# Editing a minibinder against the response regulator YesN

The target was YesN, a two-component response regulator from Bacillales, or possibly one domain of it.

Target sequence: MWMYKVMLVDDDYPVLELLSETIEWAALGLELRSMHANGEAALQYALKDMPDILITDISMPLMNGIQLTKALKEKKKVFRW

Starting minibinder: RREALRRLAELADRNPGFVVTIEAGGRSAILNRDLDRRLSPEEARAVREEFGGGPPEEPLDLPDGHFTIFRVKTRPLSAAAISEALRLIVEIMQ

All structures and binding effects here were computed rather than measured, and could be mistaken.

## Round 1: H66P and I69A

According to the prediction, the H66P/I69A variant bound far worse than the starting design, our first reference. Both positions lay in the binder's third strand. H66 had hydrogen-bonded to target P51 and K76, while I69 had paired its backbone with target L54 and T56 and rested against I55. Neither replacement held a steady contact, the pose shifted, and binder F67 lost its backbone bond to target D52. Proline suits a strand poorly and alanine buries little surface, so either could have loosened the pairing.

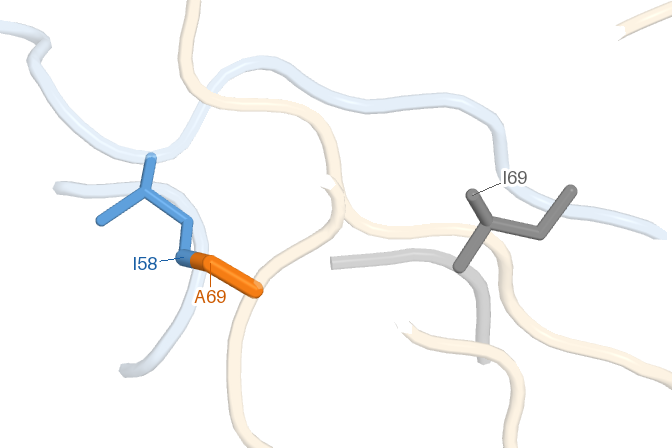
I69A near target I58, with the old binder laid onto the new pose, the old side chain gray, the new one orange and the target blue. Throughout, dashed lines are the polar contacts of just the one model drawn; the text goes by what most predictions agree on, which may be fewer bonds.

## Round 2: S28E and R71Y

Variant S28E/R71Y showed a loss in predicted affinity. In the binder's first strand, E28 turned a hydrogen bond to target K73 into a salt bridge. In the third, Y71 kept the backbone pairing and touched more of the target, including L19 and I55, but gave up arginine's salt bridges to target D10 and D57. I suspected that extra packing was poor compensation for removing a positive charge beside those carboxylates.

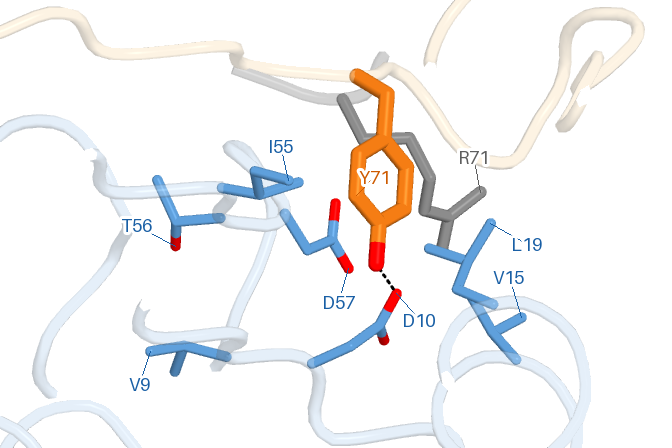
R71Y among target D10, V15, L19, I55 and D57.

## Round 3: H66F and R75K

With H66F and R75K, the binder ended up binding better in the model, and both edits entered the reference. F66 traded histidine's hydrogen bonds for packing against target M50, P51, D52, L54 and L72, a largely nonpolar patch well suited to a phenyl ring. Binder E50 also gained a salt bridge to target K70, and binder F51 reached target I66. Loop position 75 had no lasting contact before or after, which made F66 the likelier contributor, although it was not tested alone.

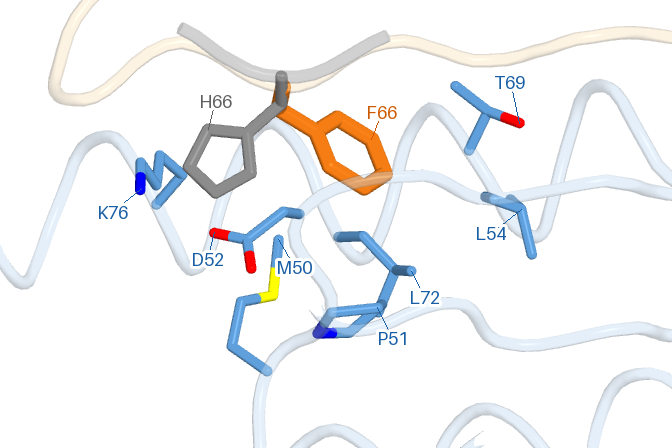
H66F with target M50, P51, D52, L54, L72 and K76.

## Round 4: S28Y and F67Y

The S28Y/F67Y variant was expected to bind less tightly than the new reference, and was set aside. Binder Y28 leaned on target K73, which the serine had only grazed in the reference. On the pairing strand, Y67 kept its backbone bond to target L54 but lost the one to D52, and binder F51 came away from target I66. The strand may have frayed at that end, though either tyrosine could have been responsible.

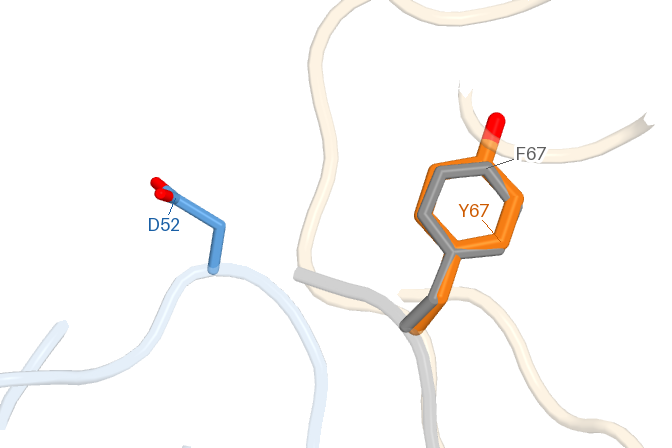
F67Y beside target D52.

## Round 5: F66P and R71P

The prediction had F66P/R71P binding worse than the reference. P66 merely brushed target P51 and D52, abandoning most of the patch the ring had covered. P71 touched target I55 but lost the salt bridges and the backbone bonds to target T56 and I58. Proline has neither a charge nor an amide hydrogen, so the pair probably weakened both ends of the binder's strand.

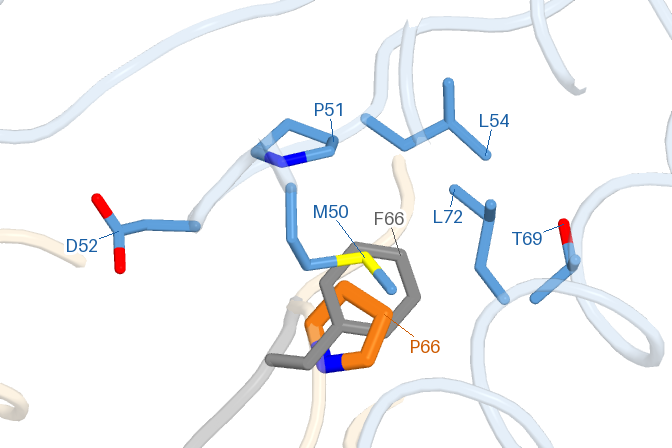
F66P with target M50, P51, D52, L54, T69 and L72.

## Round 6: I69P and A79G

Variant I69P/A79G brought a large loss in predicted affinity. Binder I69 had paired with target L54 and T56, and A79, in the fourth helix, had sat against target T22. The variant could not be placed reliably, leaving no new contacts to interpret. A proline in mid-strand could have broken the pairing, and glycine could have destabilized the helix.

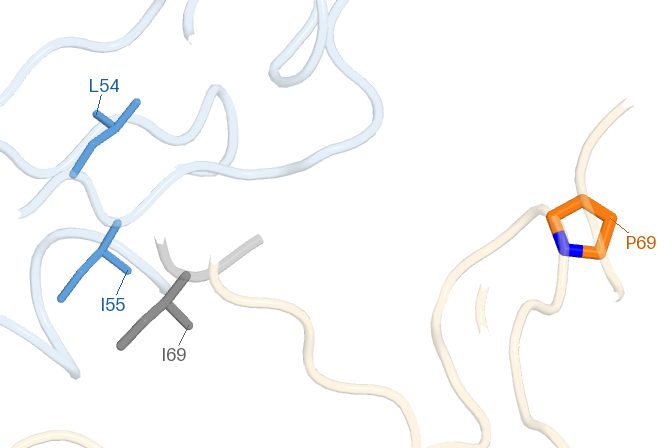
I69P near target L54 and I55, with the variant laid onto the earlier design's pose.

## Round 7: G54Y and P59F

As for G54Y and P59F, the binder was computed to bind better, and this variant became the reference. Neither binder position, 54 in a loop or 59 in the third helix, made steady contact with the target before or after. Elsewhere, binder F66 exchanged target P51 and L54 for T69 and K73, binder E23 reached target T69, and binder Q94 left target Y4. These contacts did not explain the gain; an indirect effect through the binder's own fold was one possibility.

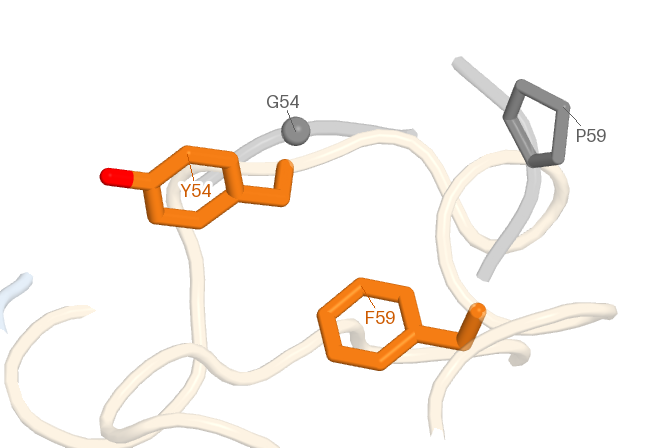
G54Y and P59F, with no target residue close enough to draw.

## Round 8: D64Y and I82R

The D64Y/I82R variant was predicted to hold the target less tightly than the reference. Binder loop residue D64 had only skimmed target K76, and the tyrosine found no stable partner. In the fourth helix, R82 kept isoleucine's contact with target L19 but lost I23. Placing a charge against those aliphatic side chains seemed the more likely cost.

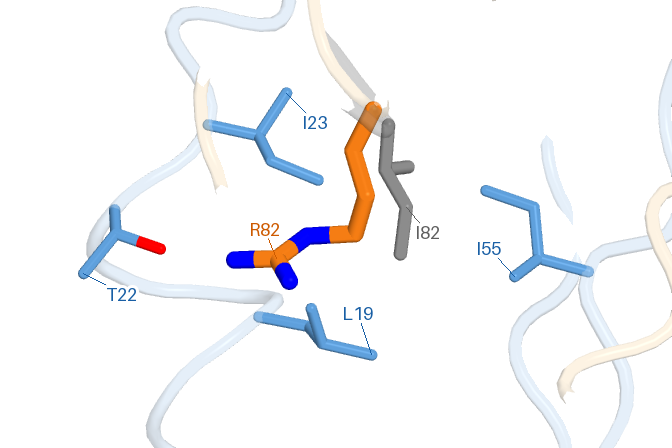
I82R facing target L19, T22, I23 and I55.

## Round 9: E50R and F67I

By the prediction, E50R/F67I bound worse than the reference. In the binder's second helix, R50 made new hydrogen bonds to target T69, but it forfeited the salt bridge to target K70 and brought a positive charge close to target K73. Binder I67, like the earlier tyrosine, lost the backbone bond to target D52. Charge repulsion and shorter strand pairing were both plausible causes.

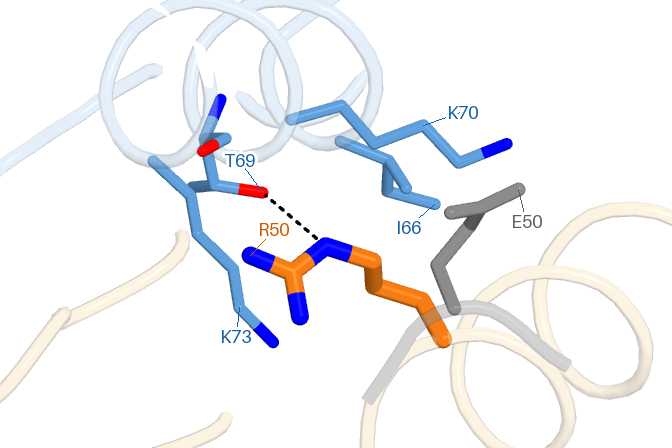
E50R with target I66, T69, K70 and K73.

## Round 10: F66Y and T68A

For F66Y/T68A, the computed result was a loss in affinity. Binder Y66 gained hydrogen bonds to the backbone of target T69 and K73 but no longer packed against L72 or K73. Further along the strand, A68 scarcely reached target L54 and T69, where threonine had fitted closely. The new polar bonds apparently did not make up for the thinner packing.

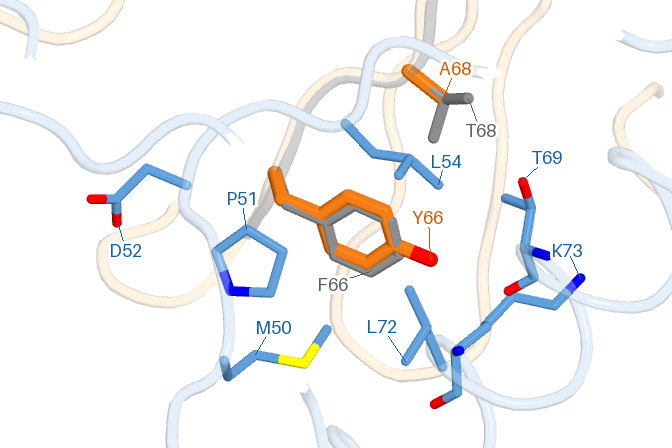
F66Y and T68A with target M50, D52, L54, T69, L72 and K73.

## Round 11: A46V and F66Y

With A46V and F66Y, the modelled binder ended up binding worse than the reference. V46, in the second helix, touched target I66 just as alanine had. Y66 again bonded to the target backbone, this time keeping L72 and exchanging its packing against T69 for K76. The contacts offered no clear cause. Burying a hydroxyl might have been costly in both tyrosine variants, but each carried a second edit.

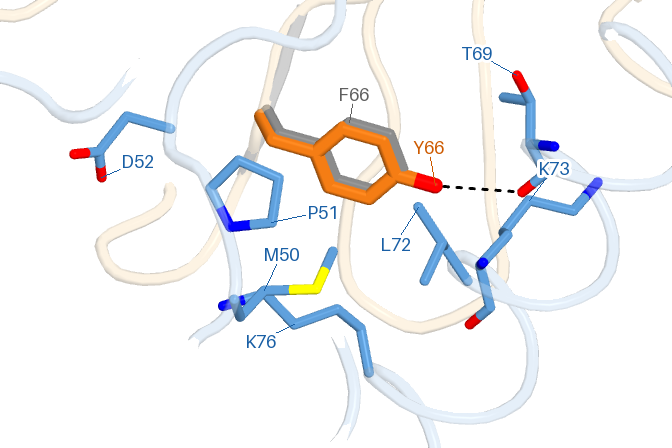
F66Y among target M50, D52, T69, L72, K73 and K76.

## Round 12: F70V and M93Y

The F70V/M93Y variant was expected to bind far less tightly than the reference. From the pairing strand, F70 had spanned target T56, I58, G65, I66 and T69; valine reached only I58. In the fourth helix, Y93 stayed against target Y4 and I53, swapping a hydrogen bond to Y4 for one to the D52 backbone. I read the vacated space between the target's strand and helix as the likelier problem.

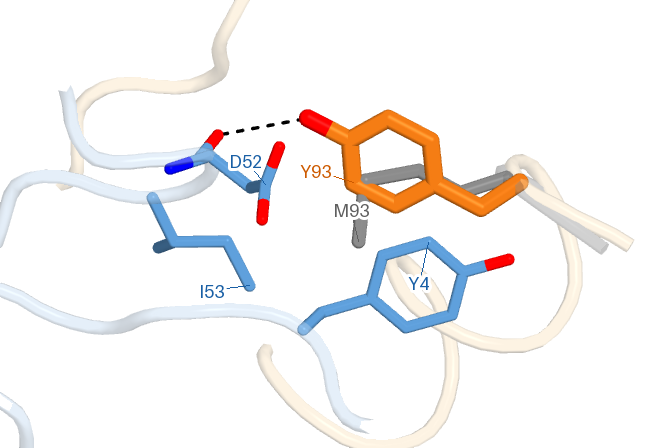
M93Y beside target Y4, D52 and I53.

## Round 13: R71P and L86F

According to the model, R71P/L86F bound worse than the reference. Binder P71 again lost the salt bridges and backbone pairing. F86, in the fourth helix, remained in the target's hydrophobic cluster around I23, W25, L30 and I53, gaining V6 but losing L28 and I55. With proline in the same variant, I could not tell whether the larger ring was tolerated.

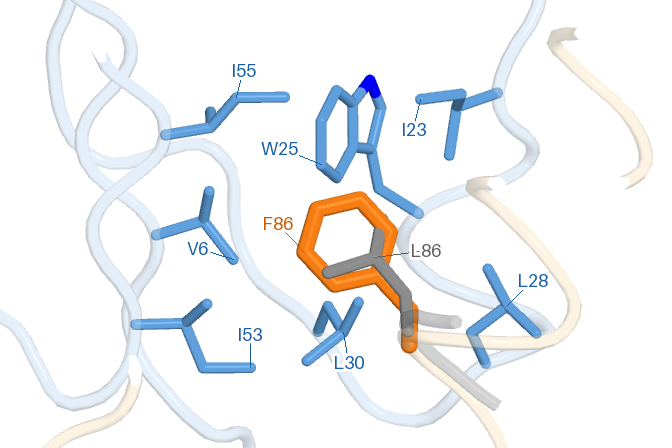
L86F among target V6, I23, W25, L28, L30, I53 and I55.

## Round 14: E50T and F66V

Variant E50T/F66V gave a drop in predicted affinity. Binder T50 preserved the packing against target K70 and the backbone bond to target K73, but could not form the salt bridge. Binder V66 touched only target K76, leaving the M50 and L72 patch. Lost charge pairing and lost nonpolar burial could each have contributed.

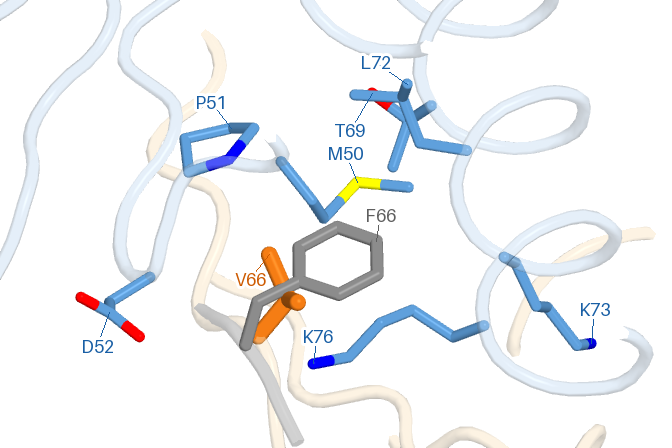
F66V with target M50, D52, T69, L72, K73 and K76.

## Round 15: T68E and F70D

As for T68E and F70D, predicted binding ended up far worse than the reference. Binder E68 retained threonine's contacts, reached target T56 and hydrogen-bonded to target T69. D70 kept only target I58, and binder E50 lost its salt bridge. As in round 12, a large loss accompanied removal of the F70 ring, here probably compounded by a carboxylate in nonpolar surroundings.

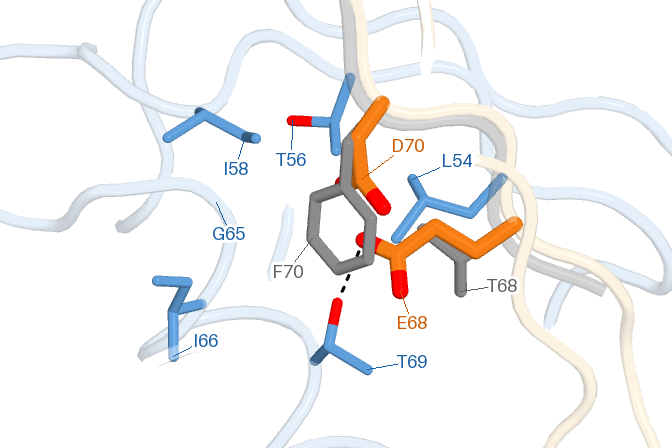
T68E and F70D with target L54, T56, I58, G65, I66 and T69.

## Round 16: E50F and T68I

The E50F/T68I variant was computed to bind less tightly than the reference. Binder F50 lay against target I66 and K70, without the salt bridge to K70 or the backbone bond to K73. Binder I68 touched the same residues as threonine. Every replacement of E50 had removed that bridge and fared worse, suggesting that the acid mattered, although none was tested alone.

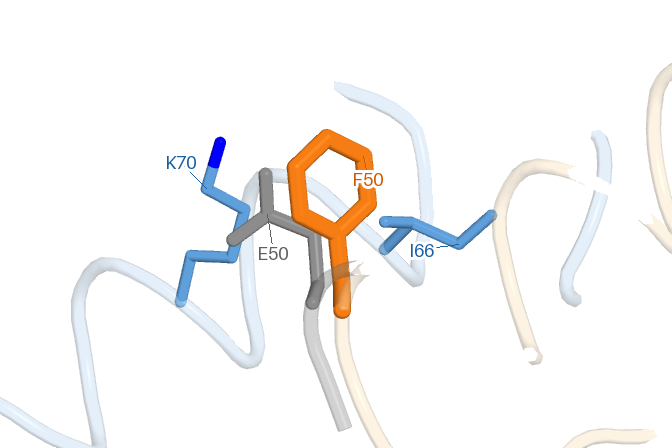
E50F beside target I66 and K70.

## Round 17: R71Y and K73I

The prediction placed R71Y/K73I as a weaker binder than the reference. Y71 again exchanged salt bridges for broader packing. In the following loop, the binder's own K73 had bridged to target D11 and D57 and bonded to the S59 backbone, whereas isoleucine only grazed D57. Leaving this acidic patch without either positive partner was the natural explanation.

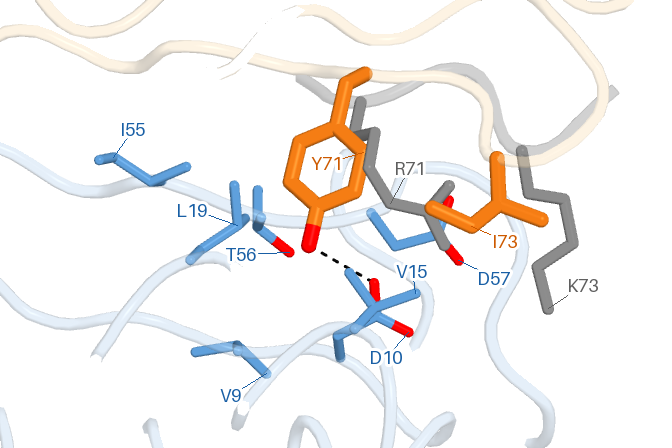
R71Y and K73I with target D10, V15, L19, I55 and D57.

## The final design

The best design came from round 7 and carried G54Y, P59F, H66F and R75K. It was predicted to bind far better than the start, with a confidently modelled interface.

Final sequence: RREALRRLAELADRNPGFVVTIEAGGRSAILNRDLDRRLSPEEARAVREEFGGYPPEEFLDLPDGFFTIFRVKTKPLSAAAISEALRLIVEIMQ

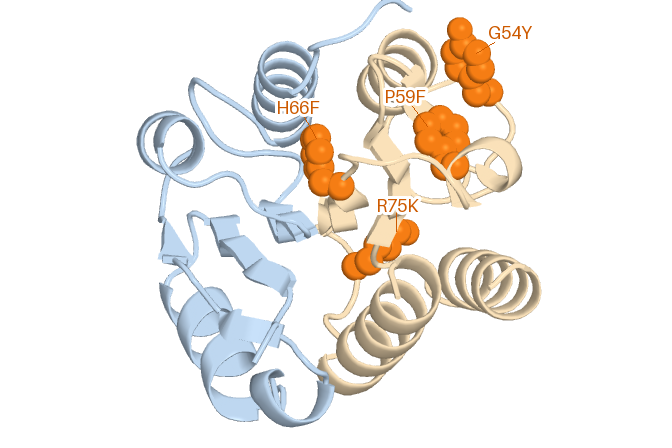
The final complex, with the target pale blue, the binder pale orange and side chains that differ from the start as orange spheres.

## What this target wanted from a binder

The predictions favored an intact binder strand from 67 to 71, paired along target D52 to I58 and flanked by phenylalanines: F66 on the M50 and L72 patch, and F70 between the target's strand and helix. The best design also retained F67, T68 and I69. Complementary charges were favored, with binder R71 and K73 facing target D10, D11 and D57, and binder E50 facing target K70. Nonpolar binder residues I82, L86, I89, V90 and M93 covered the target's hydrophobic face around Y4, L19, I23, L30 and I53. Aromatics at binder 54 and 59 helped as a pair, for no evident reason at the interface.

Because edits came in pairs, preferences at single positions remained inferences. On that footing, the predictions argued against proline in the binder's pairing strand, small or acidic residues at 70, tyrosine or valine at 66, a charge at 82, and removing or reversing the charges at 50, 71 and 73.